Q: The target is an Actinomycetota deazaflavin-dependent oxidoreductase of the nitroreductase family: MVLPKRLARFNRVATNKIARHIAGWLPWMGLVEHQGRKSGRTYRTPVNVFRAEDGFVLALTYGPDTDWVKNVLVNGGGQLITRRKTYAVSEPRLVRDESRGAMPFGVRQILKAVDVADFMYLKARRH

The starting design is an 82-residue minibinder: DIFSGLSPADKKQFLLDFMMAFLPLARLVRRNVGDKEERRRIIDKLADKFLSAYAREFGPSPKQVDKVRKAFDAIIEREAND

Co-folded model of the target and the binder:
């Protein structure tokens, strides 16, 4: 009976201290809105999103062979919600890049530590 | 254990988010502490807290701990010395 409470206390304490100091991470989070290729339903998938020259680059933590990635490819895009703004995104392109050169310093090192090297590039227009 | 129900991919995503939280905190210290030695001490202490929590909550292999430590060492070197 003690173990769940200890984990909950740790999580609450760590969350409070981390949340106070990581508010700036919100810019690197987003939601991809995409339509199911079979169901036709709209889904929203949380993603790690980074600015690129003419749009965004998404780190594919779950790899390139997931439902949301397939849906975006089939549909030729979707919508991306980040920093409380919505973008129409298009021309999805899958890239494996072991240099992680599109990533900011720090992020590049972290992605290497967790073995993420797959990315989706998207062109963007603001709504 | 709050992580026992997560898939390997979900654990990977959580670890990524956890590690990425270190970056803005290290940058916040760099921006607000001018003395390089004090800056280094604070960022080192922060990294130790992150690594201790990682080791305790994720139960990682020694190899994975080393990978995370190396990533944090690179970040510390940049943020403490610039």
């Amino acid at each position: 009976m003690v173990l769940p409470k200890r984990l909950a206390r740790f999580n609450r304490v760590a969350t409070n201290k981390i949340a106070r100091h990581i508010a700036g991470w919100l810019p690197w989070m987003g939601l991809v809105e995409h339509q199911g290729r079979k169901s036709g339903r709209t889904y929203r998938t949380p993603v790690n999103v980074f600015r690129a020259e003419d749009g965004f680059v998404l780190a594919l933590t779950y790899g390139p062979d997931t439902d949301w990635v397939k849906n975006v490819l089939v549909n030729g895009g979707g919508q991306l919600i980040t920093r409380r703004k919505t973008y129409a995104v298009s021309e999805p392109r899958l890239v494996r890049d072991e240099s992680r050169g599109a990533m900011p310093f720090g992020v590049r090192q972290i992605l290497k530590a967790v073995d993420v090297a797959d990315f989706m590039y998207l062109k963007a227009r603001r709504h | 254990d709050i992580f026992s129900g997560l898939s390997p991919a979900d654990k990977k995503q959580f670890l990524l988010d956890f590690m990425m939280a270190f970056l803005p905190l290290a940058r916040l210290v760099r921006r607000n502490v001018g003395d390089k030695e004090e800056r280094r001490r604070i960022i080192d202490k922060l990294a130790d807290k992150f690594l201790s929590a990682y080791a305790r909550e994720f139960g990682p292999s020694p190899k994975q701990v080393d990978k995370v430590r190396k990533a944090f060492d690179a970040i510390i070197e940049r943020e403490a010395n610039d």

Where do they meet?

A: Binder helices 1 and 3 lie against the target's helical stretch from Phe105 to Val114, with helix 1 also reaching target Trp28, Asn48, Thr61 and Tyr62. Every structure and binding outcome here is computed, not measured.

Q: I need a binder at least as good as the start. Does Q13Y, A71G, I75V clear that bar?

A: No, it is predicted to fall far short, with no reliable pose. Binder Gln13 originally hydrogen-bonds to target Asn48 and Thr61, while the other substitutions trim side chains touching the target helix. Any could be responsible.

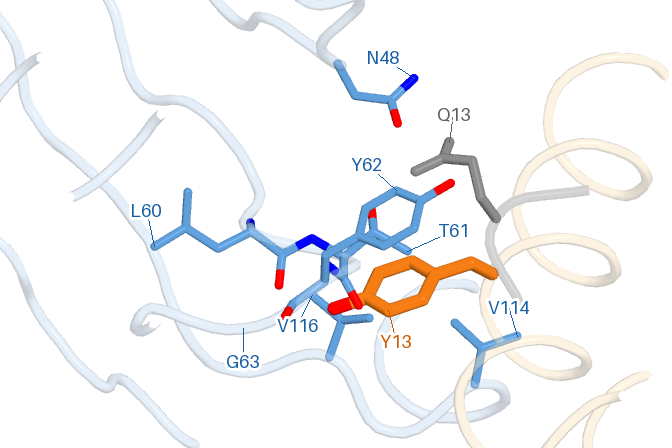
Q13Y overlaid on the earlier pose, old side chain gray and new orange, with target Asn48, Thr61 and Tyr62 in blue. Here and below, any dashes link polar atoms that lie close in one sampled model; the text goes by what most predictions agree on, which may be fewer bonds.

Q: True or false: K12M, Q13T, I75Y would outperform the start.

A: False, it is expected to do far worse, and its placement is uncertain. Threonine may be too short for Gln13's hydrogen bonds, and tyrosine may crowd target Gly106 and Ile110.

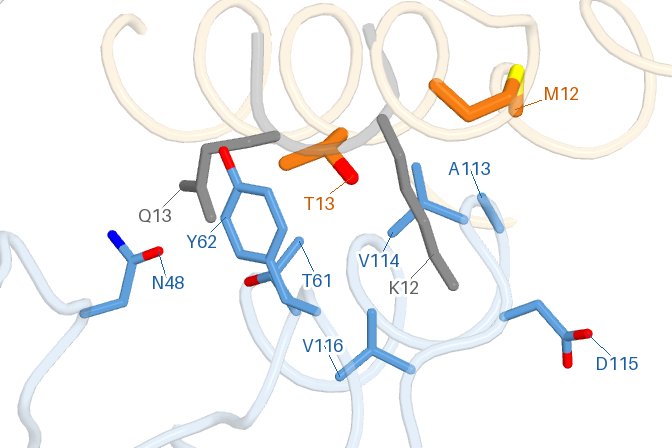
Q13T and K12M overlaid on the earlier pose, near target Asn48, Thr61 and Val114.

Q: Does M19R, M20W, L23E bind more tightly or more loosely?

A: Far more loosely, by prediction, without a dependable pose. All three original side chains touch target Ile110, so two charges and a bulky ring probably disrupt a hydrophobic patch.

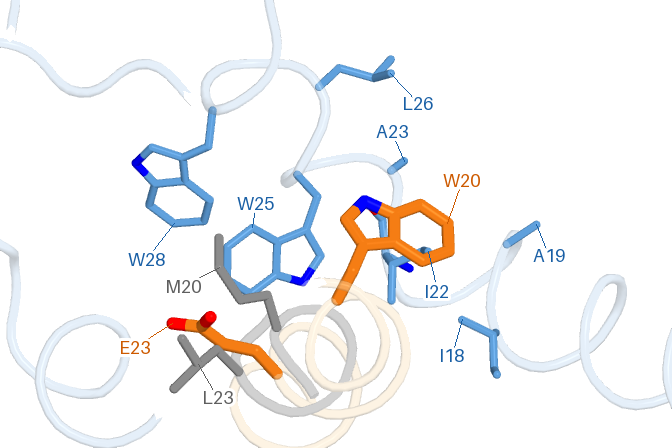
M20W and L23E overlaid on the earlier pose, near target Ile22, Trp25 and Trp28.

Q: Does L16N, R56I, A71Q at least match the start?

A: No, it is modelled as far weaker, with no trustworthy placement. Binder Leu16 rests against target Thr61, Leu111 and Val114, which asparagine may suit poorly, though the substitutions are not separated.

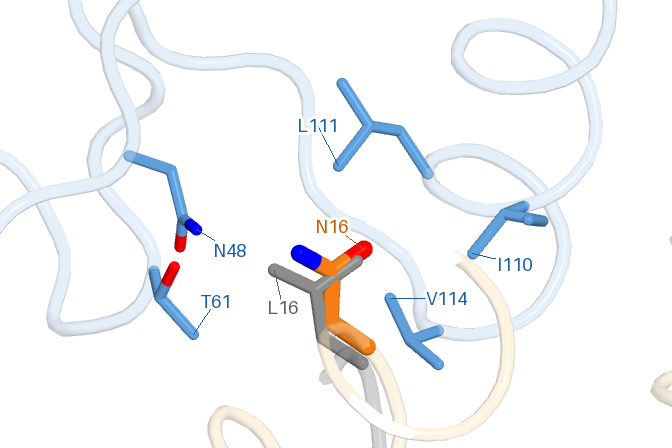
L16N overlaid on the earlier pose, near target Thr61, Leu111 and Val114.

Q: True or false: L15M, D17A, Q64H would beat the start.

A: False, predicted binding is far worse and the pose unresolved. Binder Leu15 touches target Val114, Asp17 only grazes target Asn48, and Gln64 has no lasting contact. These contacts leave so large a loss unexplained.

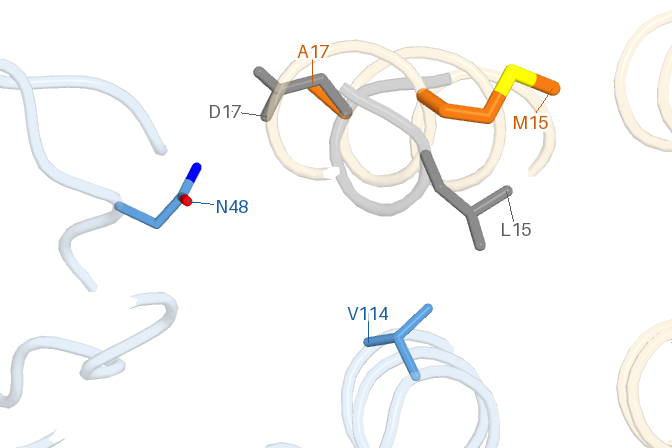
D17A and L15M overlaid on the earlier pose, near target Asn48 and Val114.

Q: Is M20Q, L25A, A71I tighter or looser?

A: Far looser in the prediction, with no settled pose. Binder Met20 nestles among target Trp25, Trp28, Phe50, Val107 and Ile110, likely poor surroundings for a polar amide. Shortening Leu25 beside target Ile22 may also matter.

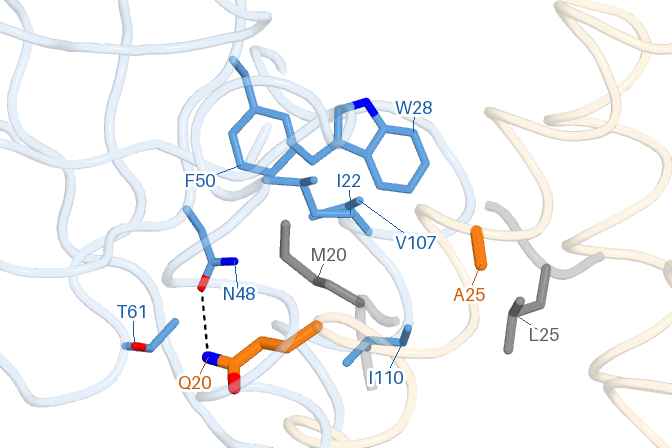
M20Q and L25A, with target Ile22, Trp28 and Phe50.

Q: Does L16K alone clear the bar?

A: No, it is computed to fall far short, with no credible pose. Together with the asparagine variant, this suggests that target Leu111 and Val114 need a nonpolar partner.

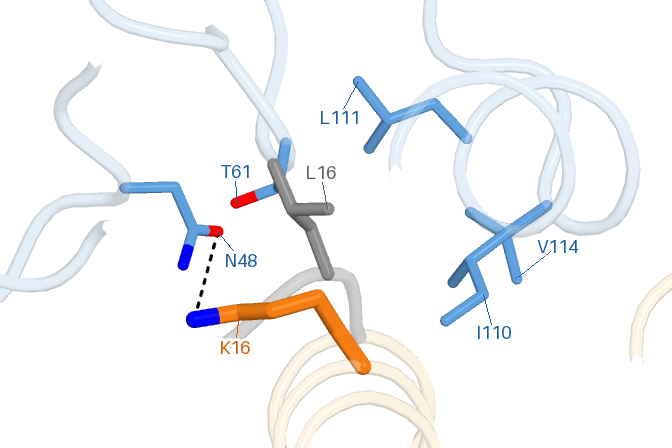
L16K, with target Thr61, Leu111 and Val114.

Q: True or false: R78H would outperform the start.

A: True, by a large predicted margin, making it the current lead. Both side chains, on helix 3, touch target Phe105, but histidine's compact ring may fit better. The pose shifts: binder Ala74 gains target Phe105 and Gln109, and Ile75 gains Gln109, while helix 1 loses packing on target Trp25.

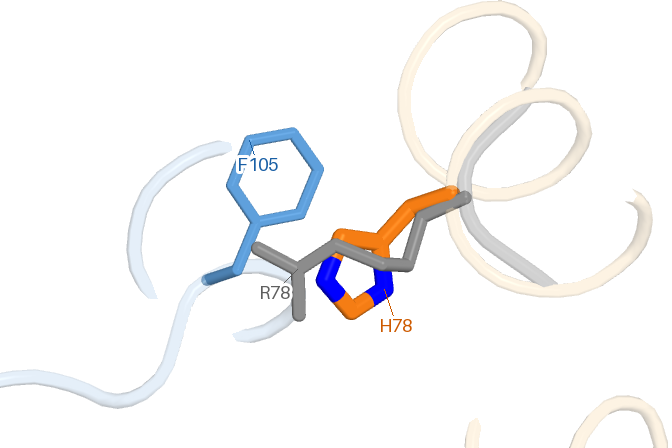
R78H beside target Phe105, with the old binder overlaid on the new pose.

Q: Does F50H bind more tightly or more loosely than the current lead?

A: Far more loosely, the prediction says. Neither side chain at this helix 2 position steadily touches the target, yet the pose moves. Binder Phe50 may support the binder's own fold.

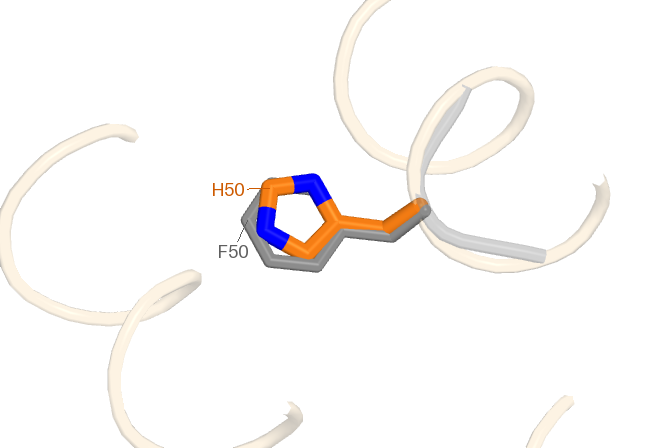
F50H, with the old binder overlaid on the new pose and no target residue close enough to draw.

Q: Does S52A at least equal the current lead?

A: Yes, it is predicted to roughly match it, and the lead stays. Neither serine nor alanine at this helix 2 position holds a target contact.

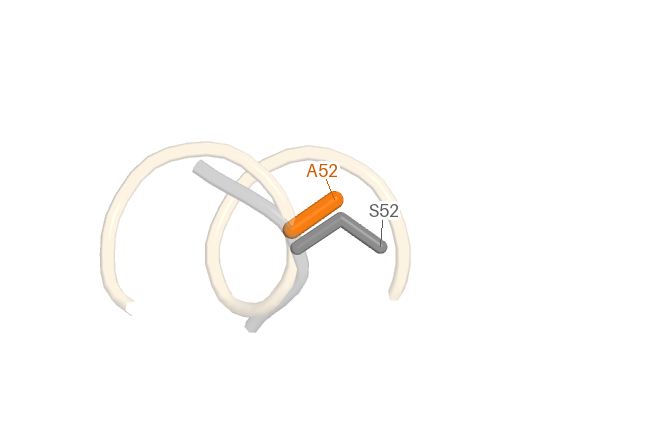
S52A, with no target residue close enough to draw.

Q: True or false: A9P, D10S, D17S would beat the current lead.

A: False, it is expected to be far weaker. Binder Ser17 keeps the hydrogen bond to target Asn48, but Ser10 loses aspartate's salt bridge to target Arg12 and hydrogen bond to Tyr62. In the shifted pose, Pro9 touches target Pro46 instead of Tyr62.

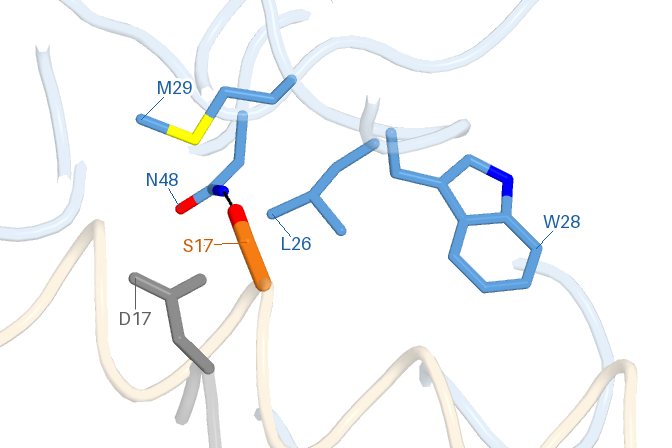
D17S, with target Trp28, Met29 and Asn48.

Q: Is I2L, L23Y, P24D tighter or looser?

A: Tighter, as modelled, and it becomes the current lead, retaining His78. Binder Leu2, in a loop, reaches target Leu7 and Ala8, where isoleucine had no stable contact. Tyr23 still covers target Gly106, Val107 and Ile110, Asp24 still touches target Trp28, and Lys12 gains target Val116. The added packing may help, but no single substitution can claim the credit.

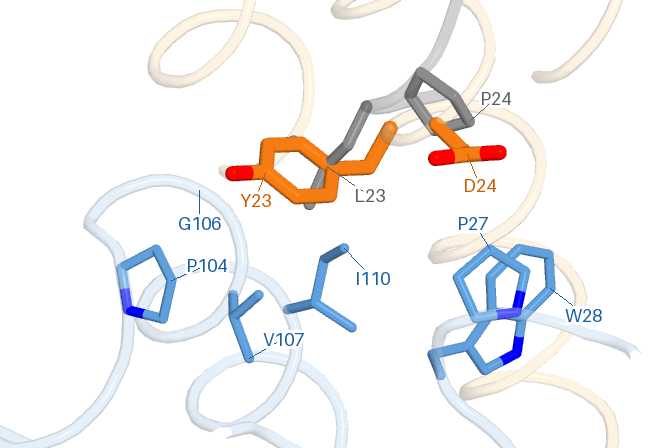
L23Y and P24D, with target Trp28, Gly106, Val107 and Ile110.

Q: Does D17N, F22Q, K45G meet this standard?

A: No, predicted binding falls short. Binder Asn17 keeps aspartate's hydrogen bond to target Asn48 but loses the one to Trp28, whose ring NH suits a carboxylate. The other positions lack steady target contacts, but might contribute to the pose shift through the fold.

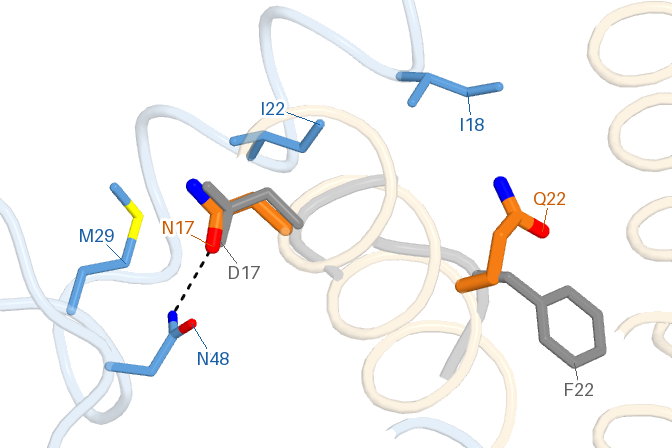
D17N and F22Q near target Ile22, Met29 and Asn48, with the old binder overlaid on the new pose.

Q: True or false: Q13V would outperform the current lead.

A: False, it is predicted to underperform. Valine preserves packing against target Thr61 and Tyr62 but loses the hydrogen bonds to Asn48 and Thr61. Glutamine's amide and reach therefore seem valuable, consistent with the tyrosine and threonine variants.

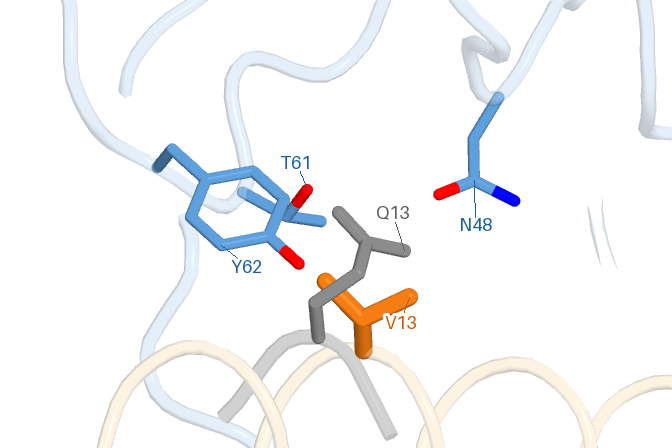
Q13V, with target Asn48, Thr61 and Tyr62.

Q: Does K12R, M20L, F58L bind more tightly or more loosely?

A: Neither; it is computed to bind about as well, so the lead stays. Binder Arg12 retains target Val114 and Val116, moving its hydrogen bond from the backbone of Asp115 to that of Thr61. Leu20 keeps target Trp28 and Phe50 but loses Val107 and Ile110. Position 58 has no steady contact.

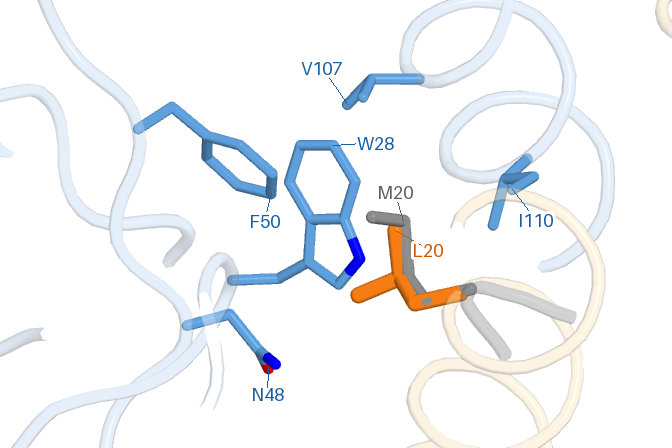
M20L, with target Trp28, Phe50, Val107 and Ile110.

Q: Does L2I, A21I, A71W clear the bar?

A: No, it is predicted to fall far short. Binder Ile2 loses target Leu7 and Ala8, though Ile21 adds packing on target Trp28 and Trp71 on target Ile110. The pose shifts and binder Ala74 loses target Phe105 and Gln109, suggesting that tryptophan displaces helix 3.

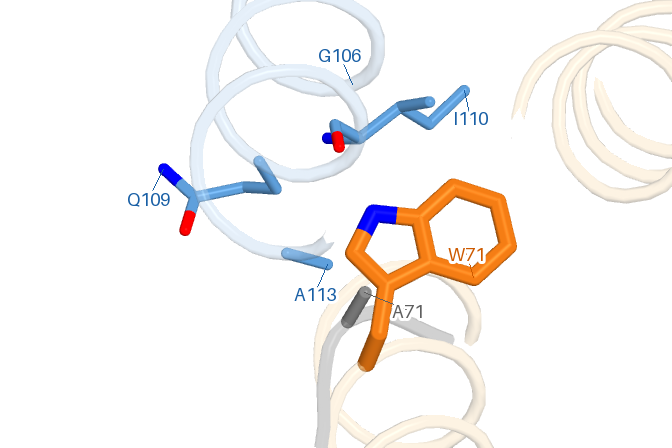
A71W, with target Gln109, Ile110 and Ala113.

Q: True or false: D17E, M19V, F50M would beat the current lead.

A: False, it is modelled as far weaker, in a shifted pose. Binder Glu17 loses the hydrogen bond to target Trp28, and the shorter Val19 loses target Ala113. Replacing binder Phe50 may again disturb the fold.

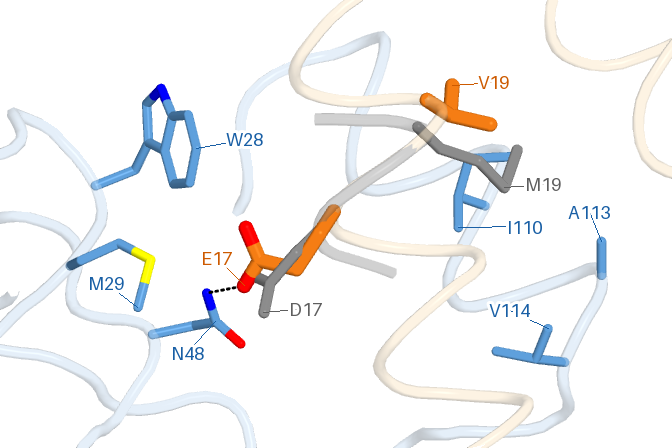
D17E and M19V, with target Trp28, Asn48, Ile110 and Ala113.

Q: Is L2Y, A71Q, H78F tighter or looser?

A: Looser, according to the prediction. Binder Tyr2 only brushes target Ala8 and Arg9, giving up leucine's packing. Gln71 adds target Ala113 and Phe78 keeps target Phe105, so position 2 is a plausible but unproven cause.

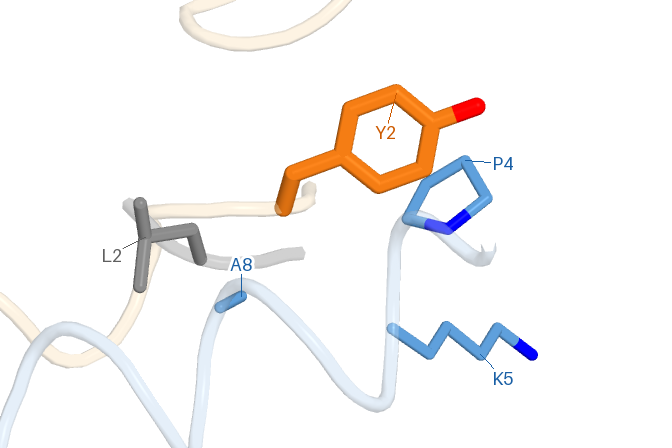
L2Y near target Pro4, Lys5 and Ala8, with the old binder overlaid on the new pose.

Q: Which design is best overall?

A: The one carrying R78H, I2L, L23Y and P24D, predicted to bind far better than the start, with a confidently modelled interface: DLFSGLSPADKKQFLLDFMMAFYDLARLVRRNVGDKEERRRIIDKLADKFLSAYAREFGPSPKQVDKVRKAFDAIIEHEAND

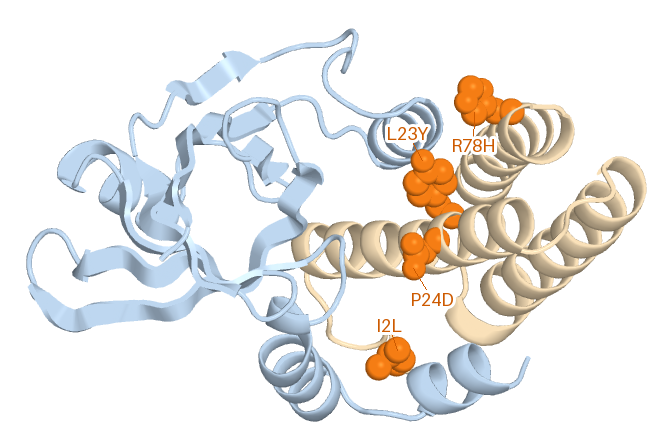
The final complex, target pale blue and binder pale orange, with side chains that differ from the start as orange spheres.

Q: What does this target want from a binder?

A: The predictions favor a largely hydrophobic face on helix 1: binder Leu16 against target Leu111 and Val114, Met19 and Tyr23 over target Ile110, and methionine or perhaps leucine at 20 against target Trp28 and Phe50. Beside it, they favor binder Gln13 hydrogen-bonding to target Asn48 and Thr61, Asp17 to target Trp28 and Asn48, and Asp10 to target Tyr62. Helix 3 does best with histidine against target Phe105, and the loop with leucine reaching target Leu7 and Ala8.

Single substitutions argue against lysine at binder position 16, valine at 13 and histidine at 50. Combined substitutions warn, less firmly, against polar side chains at 19 and 20, bulk at 71, and replacing Leu2 or Asp17.